The binder covered a surface of helices and strands on a putative quinol monooxygenase from Phenylobacterium sp. The binder was a nanobody (VHH), and its residues are numbered sequentially along the chain. All structures and outcomes here came from prediction, not experiment.

Target sequence: MAVIGLAVLLPSAEGRDAVMKALRDAVPKFHAEAGCELYALHESGDEIVIIEKFTDTASLDLHASGEALKAMRRAMKGLVEVKRSEVLNPLPIGGDAGVL

Starting nanobody: QVQLQESGGGLVQAGGSLRLSCAASRSDVFIRIVNWYRQPPGMQRELVATINPDDSTNYADSVKGRFTISRDRARNTVYLQMNSLKPEDTGVYYCNAGIVGLVLEPEQEYWGQGTQVTVSS

This is the structural model for those sequences.
């Protein structure tokens, strides 16, 4: 069953360019990971909102422990606050329009 | 803060079975390596079983063939199935796990509070 990841990041003013670079470097690698169906960046004010979709919990686990994410964590260390982080299970209502 | 929660302990007659559970308190973290330890009365804590991130397992000789460690990734939970229990299996059982976060939290080690298992003869 597909799983959804939600993350809300707040870069420091000084660290924003470095955080965006780290994401730019990492996101294409995430897209290549087995089971990654979506990894999409959004802005909301000063916050970066990430919505991600993986085939199943095992694929999300592999992503969380993978080398690309480890490298991204290292590049962002001290430059960003995680405001929210969630794993969401779909509640599909209304066919295709009710799922990501 | 991440917390590990053990459950499933209790009093059981020799020859009986119990299933221990170990679950993380947050949904945005993933249990990697898990060790089950036990502390018999008046003795030091001893390793009982391990499940590695690749689901390979190891067991103490004293429990081989009777205990099975397993993982339910969808529930983010690790189990210790304990069959053919003996009075010498009595003790406090502790879950020790490496846990990694979805976003920025690197893998770190956590301990549960322990759950009592008592096997009566």
């Amino acid at each position: 069953m597909a799983v959804i990841g939600l993350a809300v990041l707040l870069p420091s003013a000084e660290g924003r360019d470095a955080v965006m670079k780290a994401l730019r470097d990492a996101v294409p690698k995430f897209h290549a990971e087995a089971g990654c169906e979506l990894y999409a960046l959004h802005e909301s004010g000063d916050e970066i909102v990430i919505i991600e979709k993986f085939t199943d919990t095992a694929s999300l686990d592999l992503h969380a422990s993978g080398e690309a994410l480890k490298a991204m964590r290292r590049a962002m260390k001290g430059l960003v606050e995680v405001k929210r982080s969630e794993v969401l299970n779909p509640l599909p209502i209304g066919g295709d329009a009710g799922v990501l | 803060q991440v917390q590990l929660q053990e459950s499933g302990g209790g009093l059981v007659q020799a020859g009986g079975s119990l299933r221990l559970s170990c679950a993380a308190s947050r949904s945005d973290v993933f249990i990697r390596i898990v060790n089950w330890y036990r502390q018999p009365p008046g003795m030091q804590r001893e390793l009982v079983a391990t499940i590695n991130p690749d689901d390979s397992t190891n067991y103490a000789d004293s429990v081989k063939g009777r205990f099975t460690i397993s993982r339910d990734r969808a529930r983010n939970t690790v189990y210790l199935q304990m069959n053919s229990l003996k009075p010498e299996d009595t003790g406090v059982y502790y879950c020790n796990a490496g846990i990694v976060g979805l976003v920025l939290e690197p893998e770190q080690e956590y301990w549960g509070q322990g759950t009592q298992v008592t096997v009566s003869s």

At the outset, the binder's CDR1 placed Phe30 against the target's Leu60, Asp61 and Ala64, while its Arg32 and framework Arg73 formed salt bridges with Asp61. CDR3 reached the target's own Arg73 and Val82. Each substitution was made in the binder and judged against the running best, initially this design.

## Variant 1: F30Y/L104F

F30Y/L104F was likely a major setback. It added a hydroxyl to the CDR1 ring and enlarged CDR3's Leu104, which had rested on the target's Arg73 and Val82. No reliable pose emerged, so neither substitution could be blamed individually.

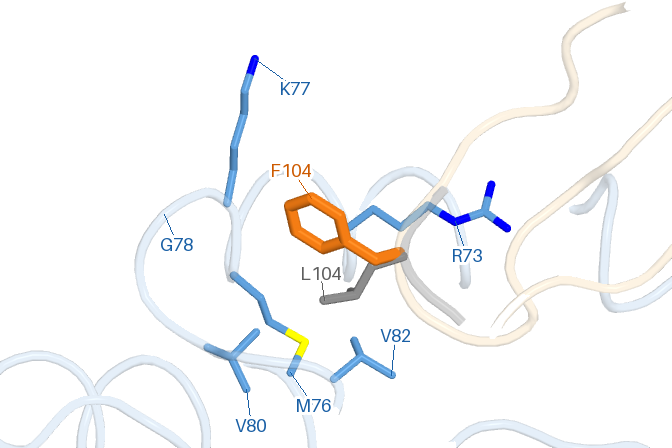
L104F is shown near target Arg73, Met76 and Val82, with the old side chain gray, the new one orange and target residues blue. Only one of the repeated predictions is pictured each time, with dashes for its possible hydrogen bonds; the text counts only contacts that most of the models share.

## Variant 2: F30Y/I99V

Here F30Y/I99V was examined. Predicted binding was greatly diminished. Ile99 in CDR3 had made no lasting target contact, and shortening it alongside the CDR1 change left the binder's placement uncertain.

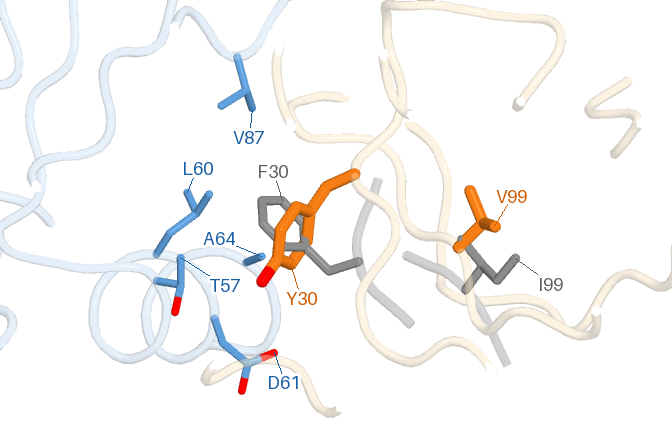
F30Y/I99V is shown with target Thr57, Leu60, Asp61 and Ala64.

## Variant 3: F30Y

In predicted binding, the F30Y variant was severely impaired. One hydroxyl on the ring beside the target's Leu60, Asp61 and Ala64 was enough to leave the pose unresolved. Burying a hydroxyl without a partner is costly, but no dependable structure was available to test that explanation.

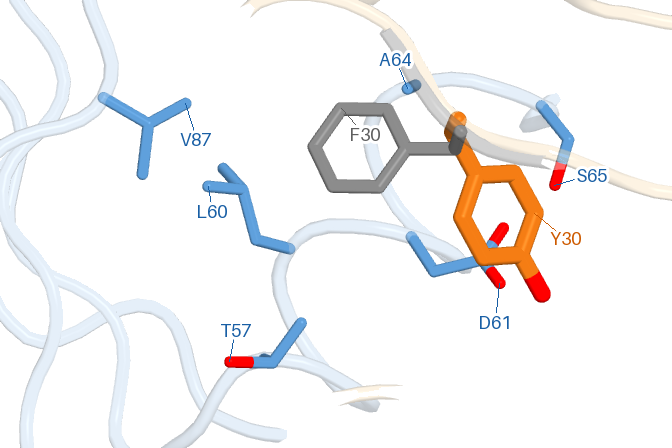
F30Y is laid onto the earlier pose near target Leu60, Asp61 and Ala64.

## Variant 4: I99V/L104F

When I99V/L104F was made, expected binding went down sharply. CDR1 was untouched, yet these two CDR3 substitutions also yielded no trustworthy pose, and hence no contacts to explain the loss.

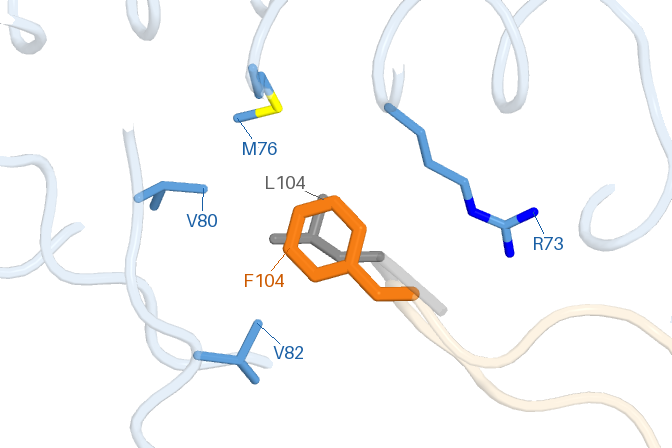
L104F is shown with target Arg73, Met76, Val80 and Val82.

## Variant 5: F30Y/V34N

As for F30Y/V34N, predicted binding improved, and this became the running best. Tyr30 lay against the target's Thr57 and Leu60 and hydrogen-bonded to Asp61, whose carboxylate suits a hydroxyl donor. The binder's Ser27 and Asp28 gained backbone hydrogen bonds with target Asn89 and Val87, and its Pro53 met Asp61, while hydrogen bonds to target Ser65 and Ser85 disappeared.

Position 34 in CDR1 made no steady target contact before or after. Since F30Y alone had fared badly, Asn34 presumably acted indirectly, perhaps by altering how the loop sat.

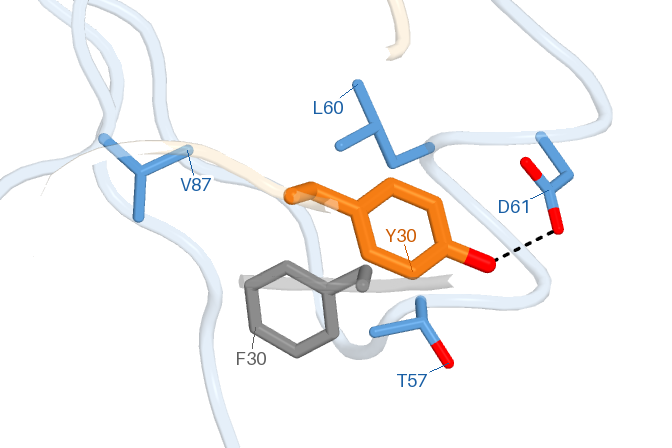
F30Y is shown near target Thr57, Leu60 and Asp61, with the old binder laid onto the new pose.

## Variant 6: L104F

L104F was likely an improvement, and it was carried forward. In the running best, Leu104 had touched only the target's Val82; phenylalanine reached Arg73, Met76 and Val80 as well. The broad ring probably covered this largely nonpolar patch more fully. The same substitution had appeared in two poor variants, so its context evidently mattered.

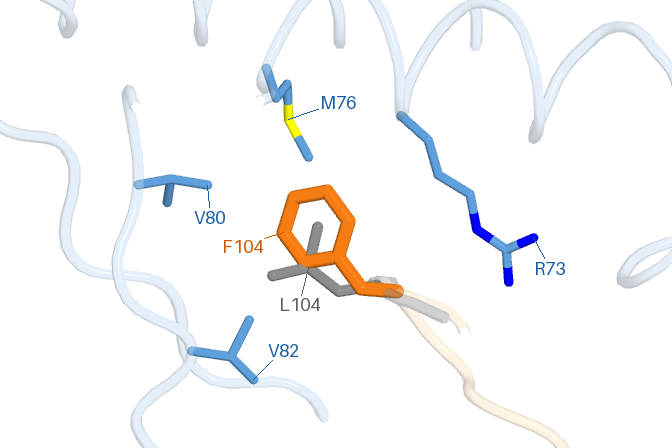
L104F is shown with target Arg73, Met76, Val80 and Val82.

## Variant 7: D28S/R32Y

Here D28S/R32Y was examined. Computed binding was much diminished, and no credible pose remained. In CDR1, Asp28 had paired backbone to backbone with the target's Val87, and Arg32 had formed a salt bridge with Asp61. Tyrosine cannot supply that positive charge, a plausible cause that this pair did not isolate.

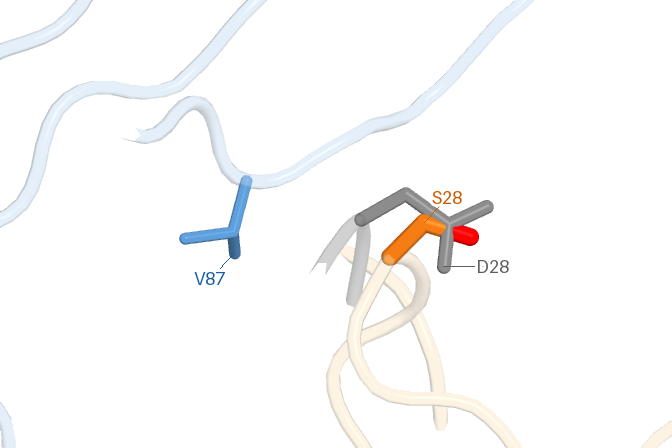
D28S is shown beside target Val87.

## Variant 8: D28N/P106E

In predicted binding, the D28N/P106E variant was improved, and it became the running best. Asn28 kept the backbone hydrogen bond to the target's Val87, and the binder's Leu102 gained contact with Leu60. Position 106 in CDR3 had no steady target contact as either residue. Removing a charge near the target's Glu86 or freeing the loop from proline might have helped, but the contacts did not settle this.

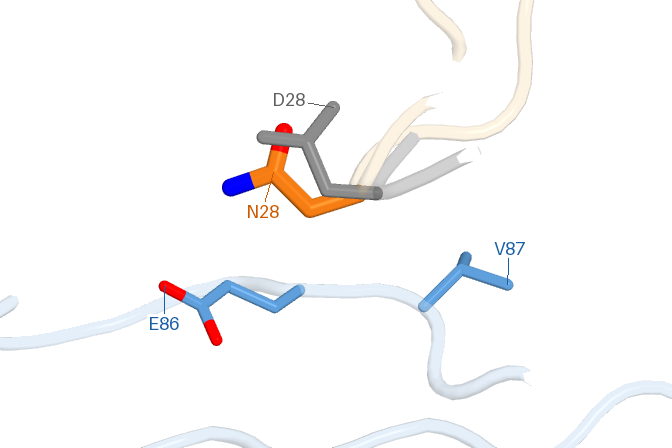
D28N is shown with target Glu86 and Val87.

## Variant 9: N28E/R32V

When N28E/R32V was made, expected binding fell steeply, with no dependable pose. Glutamate placed a negative charge where the binder had paired with the target's Val87, and valine ruled out the salt bridge to Asp61. Arg32 again seemed important, though position 28 had again changed with it.

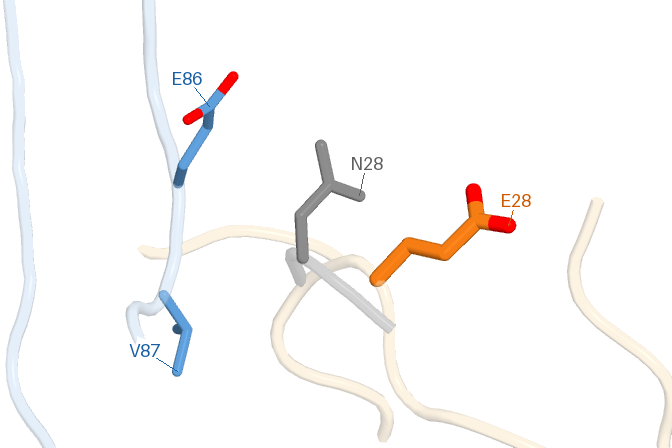
N28E is laid onto the earlier pose beside target Glu86 and Val87.

## Variant 10: Y30F/F104Y

As for Y30F/F104Y, predicted binding suffered badly. Phe30 retained its packing but could not hydrogen-bond to the target's Asp61. Tyr104 gained a hydrogen bond to the backbone of target Met76, yet lost the packing that Phe104 by now made with Met76 and Lys77. The hydroxyl had apparently moved from a useful site to a less suitable one, although the two effects were not separated.

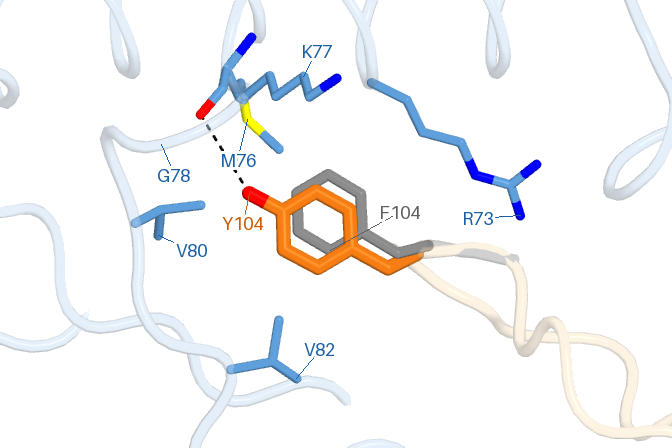
F104Y is shown with target Arg73, Met76, Lys77, Val80 and Val82.

## Variant 11: G101S

G101S was likely a setback. Gly101 in CDR3 had made a backbone hydrogen bond to the target's Arg73, whereas serine only grazed Arg73 and Ala64. The neighboring Leu102 also came away from target Leu60. Glycine, having no side chain, probably allowed a close approach or backbone shape that serine could not match.

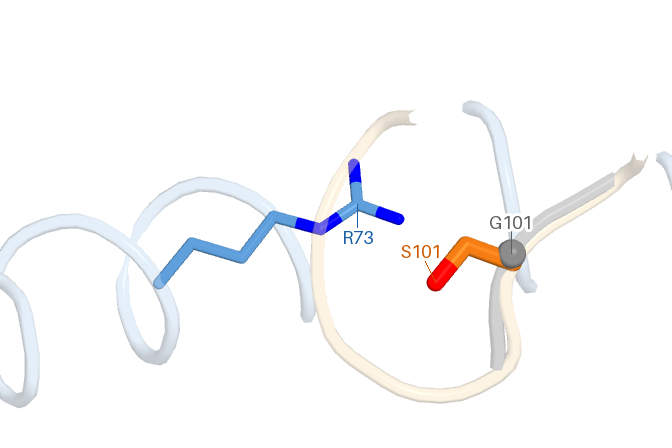
G101S is shown beside target Arg73.

## Variant 12: L102A/F104L

Here L102A/F104L was examined. Modelled binding was strongly diminished. Leu102 had rested on the target's Gly5, Leu60 and Glu86; alanine offered only a backbone hydrogen bond to Arg73. Leu104 lost target Lys77, and across the interface Tyr30 lost Asp61. Shrinking two hydrophobic side chains probably loosened the whole fit.

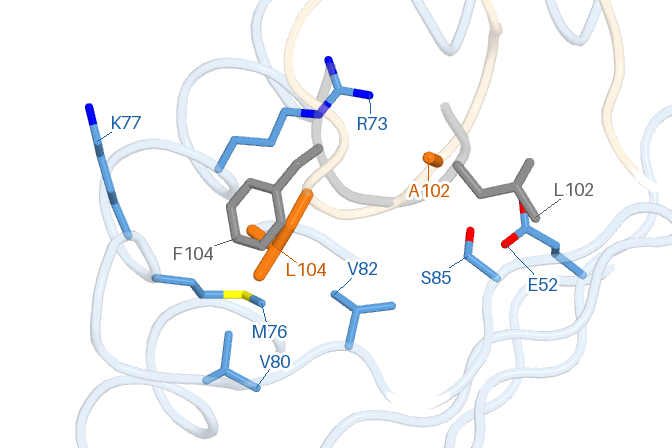
L102A/F104L is shown with target Glu52, Arg73, Met76, Lys77 and Val82.

## Variant 13: P53Y/V103F

In predicted binding, the P53Y/V103F variant was heavily impaired. Tyr53 in CDR2 extended from the target's Asp61 to Leu62 and Ser65. Phe103 in CDR3 added target Ala7 and Met72 to valine's contacts with Leu9 and Val82, but lost the backbone hydrogen bond to Arg73. The pose shifted, and the binder's Arg32 lost its salt bridge. The added bulk seemed to displace the binder.

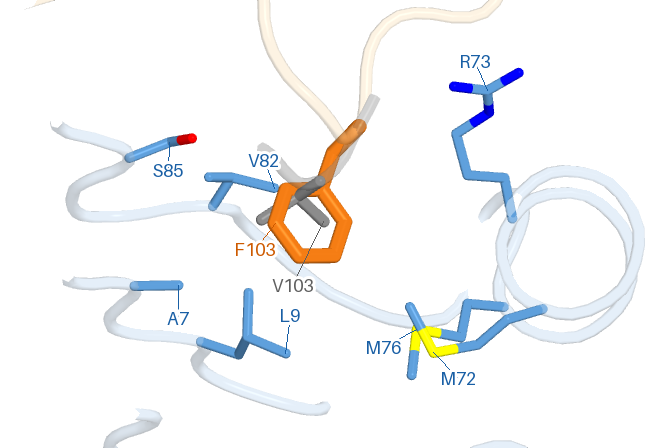
V103F is shown with target Ala7, Leu9, Met72, Arg73 and Val82.

## Variant 14: F104L

When F104L was made alone, expected binding went down. Leucine held the target's Val80 and Val82 but gave up Arg73, Met76 and Lys77, and the binder's Leu102 lost Leu60. This supported the inference that the ring's breadth was useful.

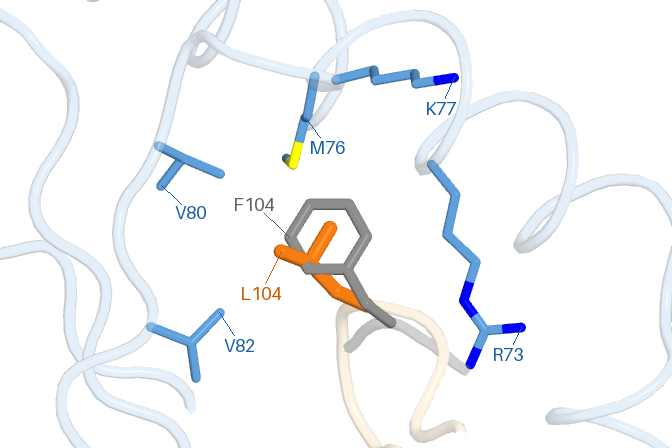
F104L is shown with target Arg73, Met76, Lys77, Val80 and Val82.

## Variant 15: Y30R

As for Y30R, predicted binding suffered greatly. Arginine might seem a natural partner for the target's Asp61, but it lay against Val87 instead, abandoning Thr57, Leu60 and Asp61. The binder's Asn28 also lost its backbone bond to Val87. A flexible, charged chain was apparently no substitute for a ring that both packed and donated a hydrogen bond.

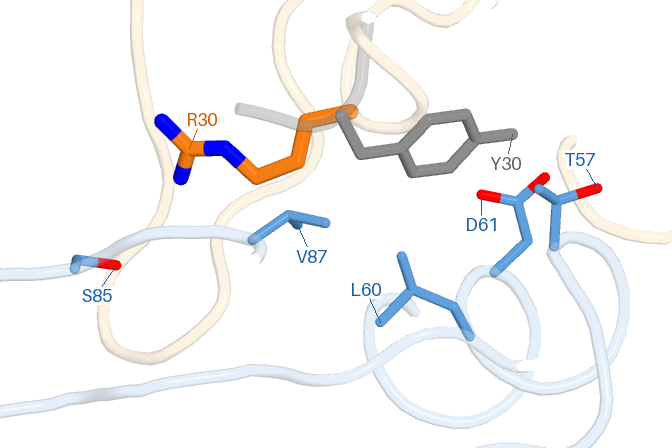
Y30R is shown with target Thr57, Leu60, Asp61 and Val87.

## Variant 16: F104I

F104I was likely a setback. Isoleucine made a backbone hydrogen bond to the target's Arg73 but packed only against Val82. Hydrophobicity alone appeared insufficient, since the branched chain did not span the patch as phenylalanine had.

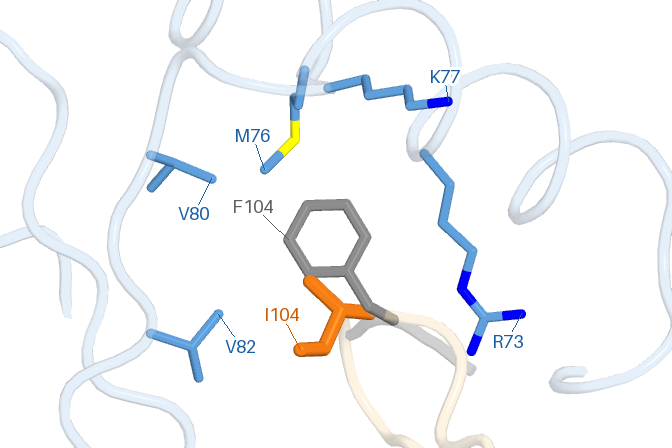
F104I is shown with target Arg73, Met76, Lys77, Val80 and Val82.

## Variant 17: N28D/F104L

Here N28D/F104L was examined. Predicted binding was diminished. Asp28 preserved the backbone bond to the target's Val87, while Leu104 touched only Val82. F104L alone had produced a similar decline, so this pair revealed little about the charge at position 28.

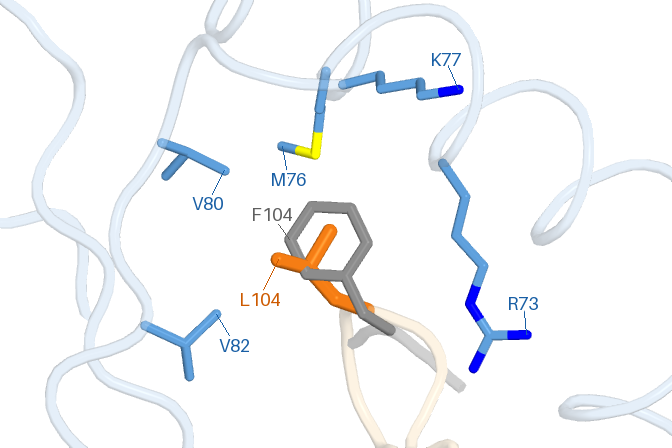
F104L is shown with target Arg73, Met76, Lys77, Val80 and Val82.

## Variant 18: Y30L/V103Y

In predicted binding, the Y30L/V103Y variant was severely impaired. Leu30 kept only the target's Leu60. Tyr103 reached further, hydrogen-bonding to target Tyr39 and Glu52, but lost the backbone bond to Arg73. The binder's Leu102 also lost Gly5 and Glu86, and its Phe104 lost Arg73. The new contacts apparently did not repay these losses, though neither substitution was tested alone.

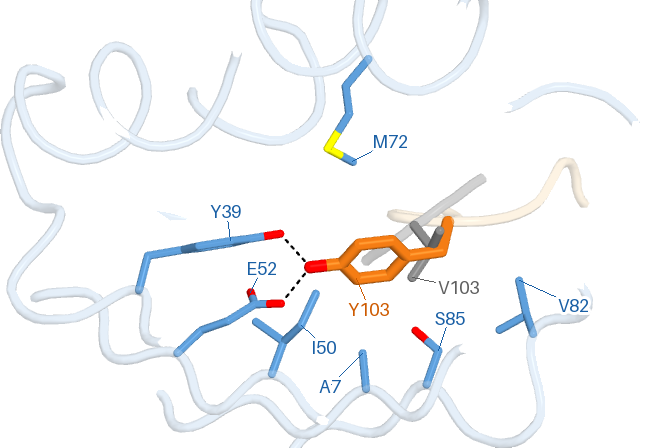
V103Y is shown with target Ala7, Tyr39, Ile50, Glu52 and Met72.

## The overall best design

Variant 8 was the overall best, carrying D28N/F30Y/V34N/L104F/P106E. It was predicted to bind far better than the start, with a confidently modelled interface.

Final nanobody: QVQLQESGGGLVQAGGSLRLSCAASRSNVYIRINNWYRQPPGMQRELVATINPDDSTNYADSVKGRFTISRDRARNTVYLQMNSLKPEDTGVYYCNAGIVGLVFEEEQEYWGQGTQVTVSS

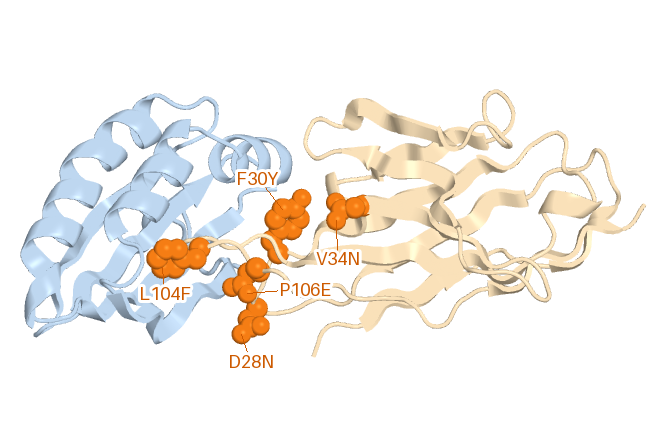
The final complex is shown with the target pale blue, the binder pale orange and the side chains that differ from the start as orange spheres.

## What this target wants

Around the target's Asp61, the predictions favored a tyrosine at binder position 30, provided Asn34 accompanied it, together with salt bridges from the binder's Arg32 and Arg73. Nearby, position 28 paired with target Val87 through its backbone, as either asparagine or aspartate.

In CDR3, they favored Gly101 and a compact Val103, both making backbone hydrogen bonds to the target's Arg73, which also formed a salt bridge with binder Glu105. Leu102 supplied hydrophobic packing, and Phe104 covered the patch from target Arg73 to Val82.

The predictions argued against serine at 101, smaller aliphatic residues at 104, and arginine at 30. Replacing Arg32, shrinking Leu102, adding a hydroxyl at 104 or placing rings at 53 and 103 also looked unfavorable, although these were tested only in pairs. Extra contacts were no advantage in the modelled variants that gave up established ones to make them.